The target is COG4123, a predicted O-methyltransferase, or possibly one domain of it.

Target sequence: MSTFTLVAEGFVVDNLTLDSICGVRLYQSVEGYRFSIDSVLLAGFAGCSKGVGRVVDLGAGSGVVGLILARRYPWTDVLLIEVQEGLSALAQRNIELNQLRQRVQVLKADVSSLLHDNHPDLIEGFDAVVSNPPFRKPGTGRISPYGERAIARHEIMLTLTDLIKTSSALLKNRGRFLMVYHPYRLNEVIYTMKESLLEPKRIRFVHPDDNSEATMVLIEAVKGGGVELKVEKPLFIYERDGLYTEEMAALYSG

Starting minibinder sequence: SLSESSRRVLERVRQRLKDAGLEAEFRERLEEAGLTGDPEAYGEELARAVENRDFFSENNQKFLQALKEVLGAEAYREFWDRLR

Every structure and effect described here is computed by modelling the complex, and none is measured.

## Mutant 1: Q61L and W80N

Gln61, in helix 4 of the binder, hydrogen bonds to the backbone of target Gly242 and Tyr244 and rests against Leu243 and Tyr244. Trp80, in helix 5, hydrogen bonds to the backbone of Arg240 and lies against Asp241 and Gly242 in the same target loop.

Replacing both is computed to be strongly unfavorable, and the starting sequence remains the working design. The mutant cannot be placed reliably on the target. Leucine has no side-chain hydrogen bonding groups and asparagine offers much less surface than tryptophan, so either mutation could be responsible.

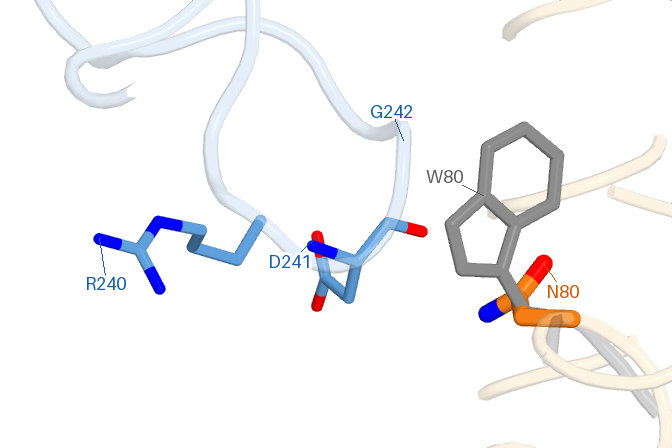
W80N overlaid on the earlier pose near target Arg240, Asp241 and Gly242, with the old side chain in gray, the new one in orange and target residues in blue. Only one of the repeated predictions is pictured each time, with dashes for its possible hydrogen bonds; the text follows the consensus of the predictions, so the two can differ.

## Mutant 2: L64Y and W80H

Binder Leu64, in helix 4, only grazes target Gly242 and Leu243. Its mutation is paired with a different replacement for Trp80, the residue that covers Asp241 and Gly242 and bonds to Arg240.

The pair is computed to be highly unfavorable and is dropped. No dependable binding geometry emerges. Histidine keeps a ring NH but may be too short to stand in for tryptophan, while tyrosine may crowd the loop. Their effects cannot be separated.

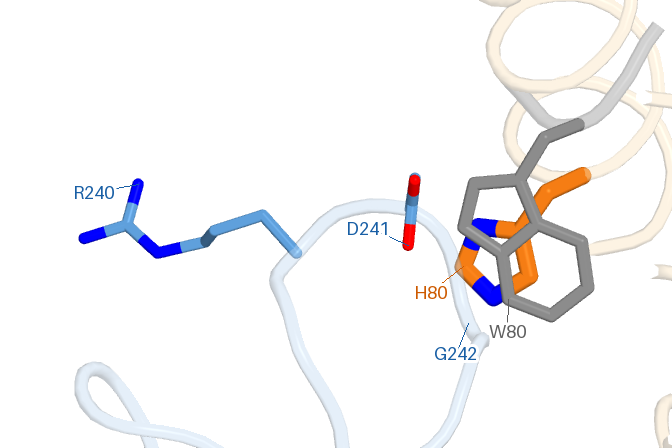
W80H overlaid on the earlier pose, with target Arg240, Asp241 and Gly242.

## Mutant 3: Y76H

Tyr76, in binder helix 5, lies against target Asp241 and hydrogen bonds to its backbone.

Histidine here is computed to be very unfavorable, so tyrosine stays. His76 makes both of the same contacts, but the binder adopts a different pose. One possibility is that the shorter side chain can reach Asp241 only if the whole binder shifts, at a cost to the fit elsewhere.

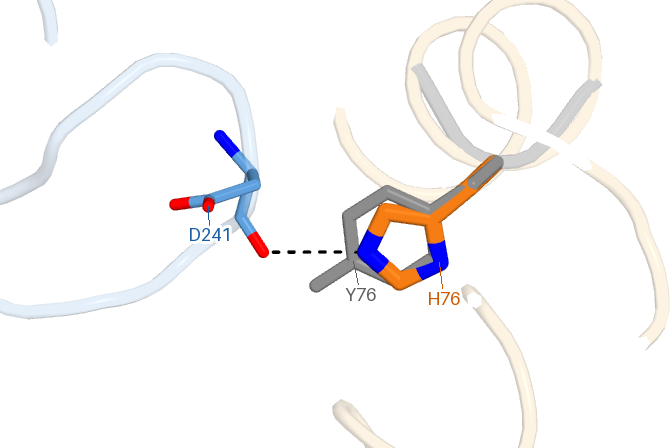
Y76H beside target Asp241, with the old binder overlaid on the new pose.

## Mutant 4: F55M

Phe55 projects from a binder loop into a largely hydrophobic patch formed by target Ile37, Met216, Ile237 and Tyr238. These residues bring together a helix, a strand and a loop.

The mutation is computed to be strongly unfavorable and is not kept. The position of the mutant on the target is uncertain. Methionine is hydrophobic, but its flexible chain probably makes a poor substitute for a flat, rigid ring.

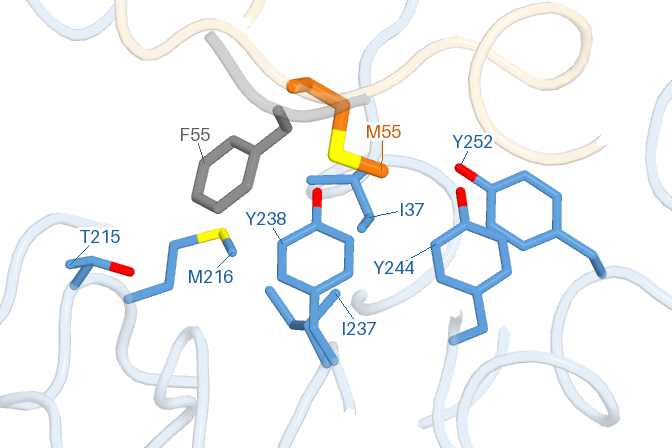
F55M overlaid on the earlier pose, among target residues including Ile37, Met216, Ile237 and Tyr238.

## Mutant 5: F55I and E58Y

This mutant replaces Phe55 in the hydrophobic patch together with Glu58, which sits in binder helix 4 and leans on target Tyr252.

Together they are computed to be unfavorable by a wide margin, leaving the working design unchanged. Ile55 reaches only Ile37, and Tyr58 finds no consistent partner. Elsewhere, binder Leu64 settles against Gly242 while Gln65 loses Leu243. Short, branched isoleucine seems unable to span the patch, although the mutation at 58 may share the blame.

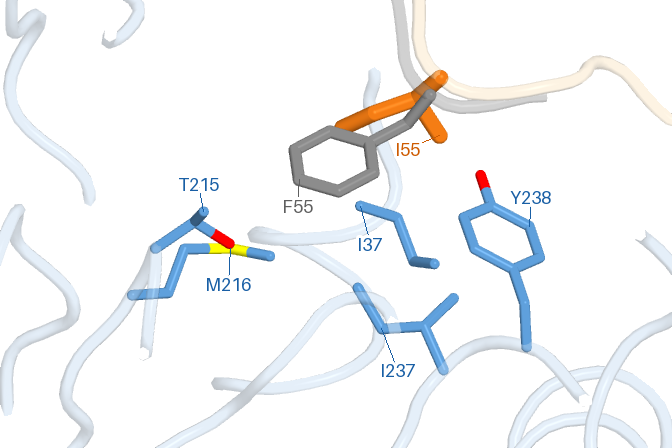
F55I with target Ile37, Thr215, Met216, Ile237 and Tyr238.

## Mutant 6: F55Y

Here a hydroxyl is added to the Phe55 ring, which contacts target Ile37, Met216, Ile237 and Tyr238.

This mutation is computed to be favorable, and the mutant becomes the working design. Tyr55 stays against Ile37, Met216 and Ile237 and gains a hydrogen bond to Thr215 on the target strand, though the Tyr238 contact is not evident in this model. The likely advantage is that tyrosine preserves the aromatic shape while reaching a polar partner at the edge of the patch.

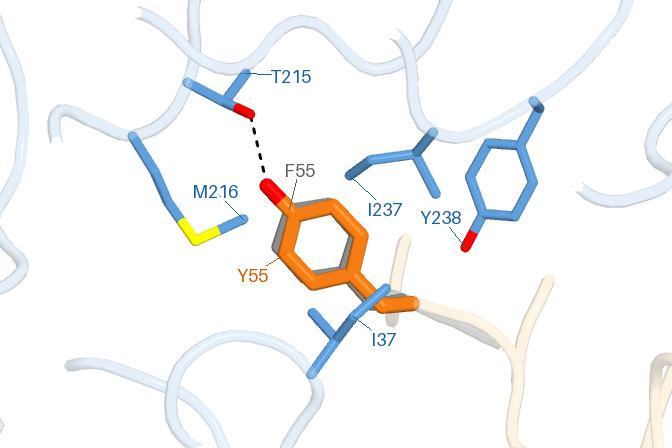
F55Y with target Ile37, Thr215, Met216, Ile237 and Tyr238.

## Mutant 7: F56V

Phe56, the next residue in the binder loop, lies against target Tyr238. In the working design its backbone hydrogen bonds to Tyr238 and Tyr244.

Valine is computed to be markedly unfavorable, and Phe56 is retained. Val56 keeps both hydrogen bonds and still touches Tyr238, while binder Glu58 loses its contact with Tyr252. These contacts do not fully explain so large an effect. The smaller, branched side chain may support the binder loop less well.

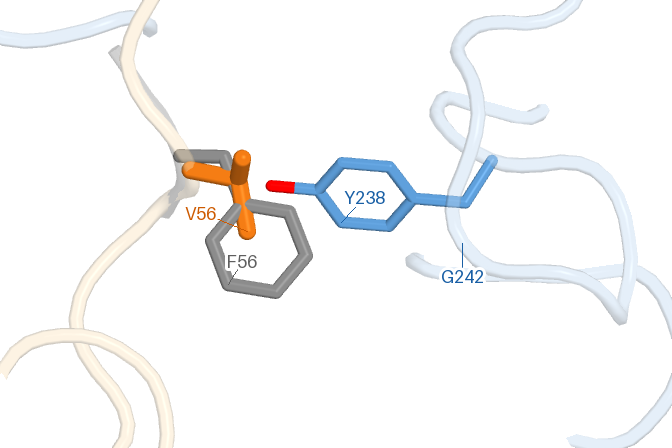
F56V with target Tyr238 and Gly242.

## Mutant 8: N52S and K68E

Asn52, in binder helix 3, uses its backbone to hydrogen bond to target Arg142. Lys68, in helix 4, forms a salt bridge with target Asp241.

The double mutation is computed to be strongly unfavorable and is discarded. It yields no trustworthy arrangement of the two proteins. Serine could in principle keep a backbone bond, so the charge reversal at 68 is the more obvious suspect, but this mutant alone cannot establish that.

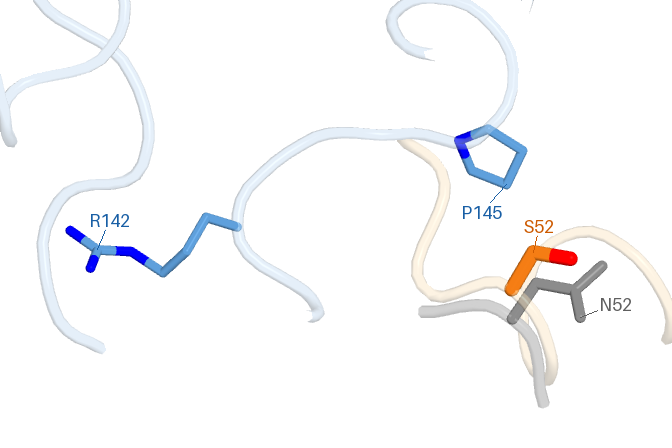
N52S with target Arg142 and Pro145.

## Mutant 9: K68E

The lysine that pairs with target Asp241 is now replaced on its own, with binder Asn52 left intact.

Even singly, the mutation is computed to be highly unfavorable, so Lys68 stays. The salt bridge disappears, Glu68 lies against Leu243 instead, and binder Leu64 loses its contact with that residue. An attraction to Asp241 has probably become a repulsion. K68E is thus enough to account for the previous result, and the effect of N52S remains unknown.

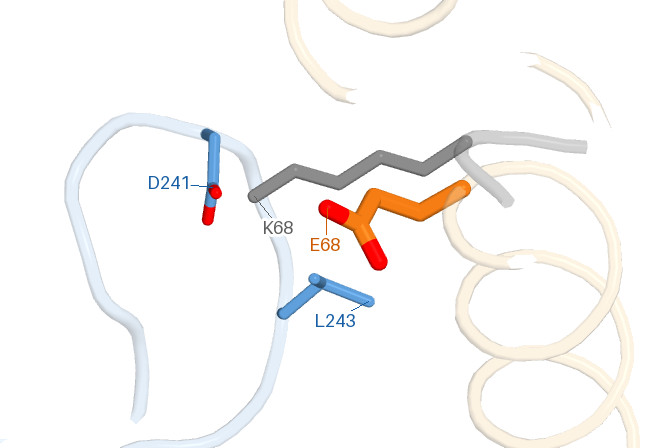
K68E with target Asp241 and Leu243.

## Mutant 10: Q61L

This mutation is tested without a change at binder Trp80. It removes the Gln61 amide, which bonds to the backbone of target Gly242 and Tyr244 while the side chain touches Leu243 and Tyr244.

The computed effect is again very unfavorable, and the mutant is set aside. Its binding mode is unresolved. Leucine is close to glutamine in size, which suggests that the problem is chemical: it would cover polar backbone groups without supplying a hydrogen bond partner.

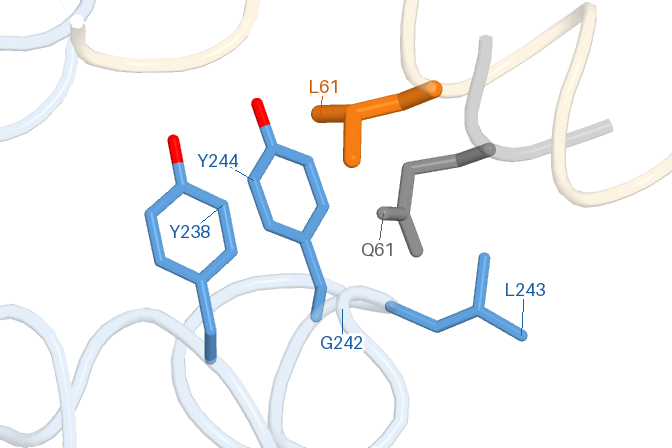
Q61L with target Tyr238, Gly242, Leu243 and Tyr244.

## Mutant 11: Q61W

Tryptophan is placed at the same binder position, where Gln61 bonds to the target backbone on either side of Leu243.

It is computed to be strongly unfavorable and is not carried forward. Once more the binder has no well-defined placement. Tryptophan can donate a hydrogen bond, but its bulky ring probably cannot approach the loop as a slender amide does.

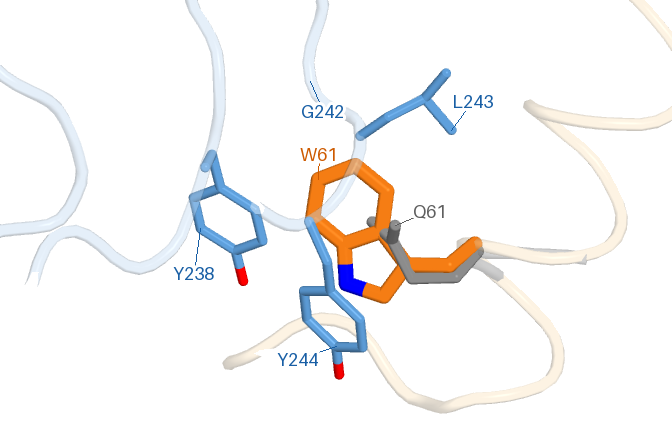
Q61W overlaid on the earlier pose, with target Tyr238, Gly242, Leu243 and Tyr244.

## Mutant 12: L64Y and W80T

In the working design, binder Leu64 rests on target Leu243. Trp80 still covers Asp241 and Gly242 and bonds to the Arg240 backbone.

This combination is computed to be very unfavorable, so both original residues remain. The modelled complex is too uncertain to interpret. Threonine would leave much of the space occupied by tryptophan empty, but crowding by Tyr64 is also possible. All three mutants lacking Trp80 fare badly, yet each carries a second mutation.

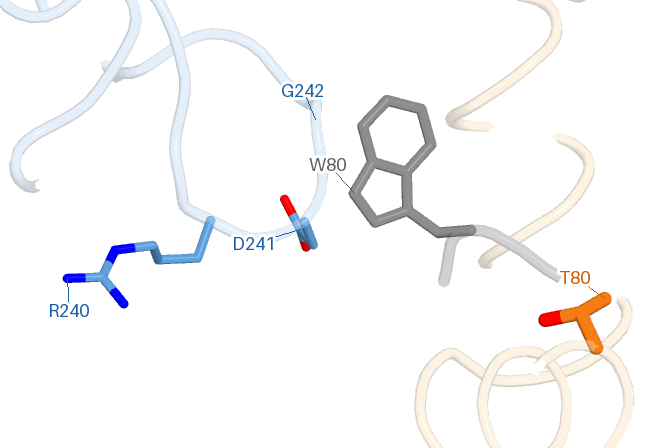
W80T overlaid on the earlier pose, with target Arg240, Asp241 and Gly242.

## Mutant 13: Q61N and Q65W

Binder Gln61, bonded to the backbone of target Gly242 and Tyr244, is shortened by one methylene group. One helical turn away, Gln65, which touches Leu243, becomes tryptophan.

The pair is computed to be favorable, and both mutations join F55Y in the working design. Asn61 keeps the backbone bond and side-chain contact with Tyr244 but gives up Gly242 and Leu243, and Trp65 only brushes Leu243. Meanwhile, the backbones of binder Ser57 and Glu58 gain hydrogen bonds to Tyr244. Unlike leucine or tryptophan at 61, asparagine preserves the amide, and its shorter reach may let the neighboring backbone draw closer. Neither mutation is tested alone, so neither can be given the credit.

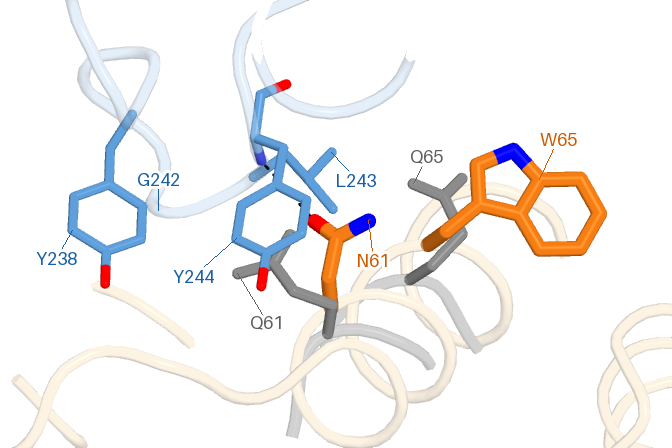
Q61N and Q65W with target Tyr238, Gly242, Leu243 and Tyr244.

## Mutant 14: Y55L and F56Y

Binder Tyr55 now contacts target Ile37, Met216, Ile237 and Tyr238 and hydrogen bonds to Thr215. Phe56 lies against Tyr238, with backbone bonds to Tyr238 and Tyr244.

Mutating both is computed to be unfavorable to a large degree, and the working design stands. Leu55 touches the same four patch residues but loses the Thr215 bond. Tyr56 keeps its Tyr238 interactions but loses the bond to Tyr244. Binder Asp54 gains a salt bridge with target Lys137, and Asn61 gains a bond to the Gly242 backbone and contact with Leu243, but these do not compensate. Loss of the ring at 55 would fit the earlier results, although F56Y may also contribute.

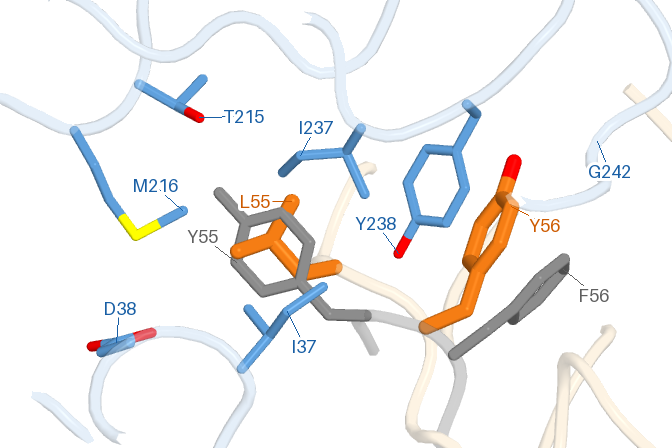
Y55L and F56Y among target residues including Ile37, Thr215, Met216, Ile237 and Tyr238.

## Mutant 15: E58L

Binder Glu58 leans on target Tyr252, and its backbone hydrogen bonds to Tyr244.

Leucine is computed to be strongly unfavorable, so glutamate is kept. No reliable model of the complex results. The earlier contacts offer little explanation, since leucine could in principle make both. As with tyrosine at this position, the loss of a flexible, charged side chain near the start of helix 4 may matter.

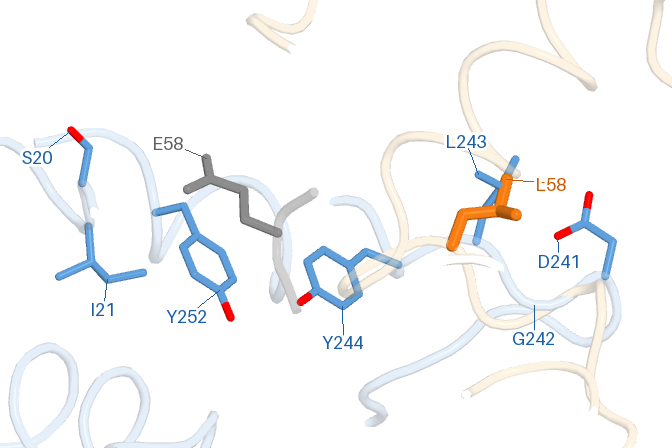
E58L overlaid on the earlier pose, near target residues including Leu243, Tyr244 and Tyr252.

## The final design and what the target favors

The best design is mutant 13, carrying F55Y, Q61N and Q65W. It is computed to be far more favorable than the starting design, and its interface is predicted with confidence.

Final sequence: SLSESSRRVLERVRQRLKDAGLEAEFRERLEEAGLTGDPEAYGEELARAVENRDYFSENNNKFLWALKEVLGAEAYREFWDRLR

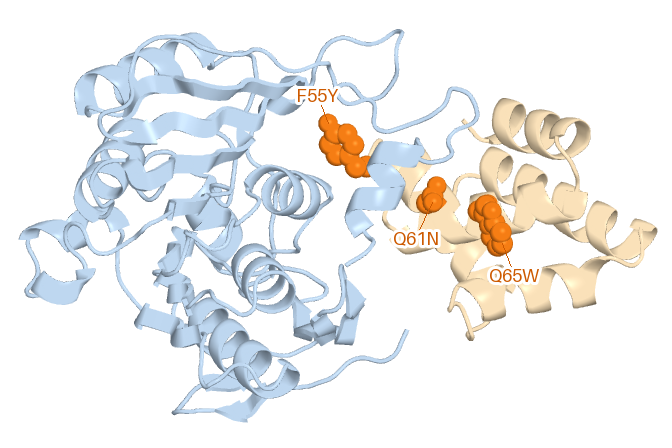
The final complex, with the target in pale blue, the binder in pale orange and side chains that differ from the start as orange spheres.

The predictions favor an aromatic ring at binder position 55 to fill the patch of target Ile37, Met216, Ile237 and Tyr238, preferably tyrosine, which also reaches Thr215. Beside it, they favor keeping Phe56 against Tyr238 and Glu58 against Tyr252, with the backbone of binder residues 56 to 58 hydrogen bonded to Tyr244.

Along the target loop from Arg240 to Tyr244, the predictions favor a small or slender amide at binder position 61, a positive charge at 68 to pair with Asp241, and tyrosine at 76 to reach the Asp241 backbone. Leu64 on Leu243 and Trp80 over Asp241 and Gly242 are best retained, although neither is tested alone and the final model no longer shows the Trp80 bond to Arg240. Trp65 is supported only in combination with Asn61.

The predictions argue against aliphatic side chains at 55, valine at 56, hydrophobic replacements at 58 or 61, a negative charge at 68 and histidine at 76. Across these mutants, added hydrophobicity is no general route to tighter predicted binding, and the favored designs match both the shape of the patch and the polar groups of the neighboring loop.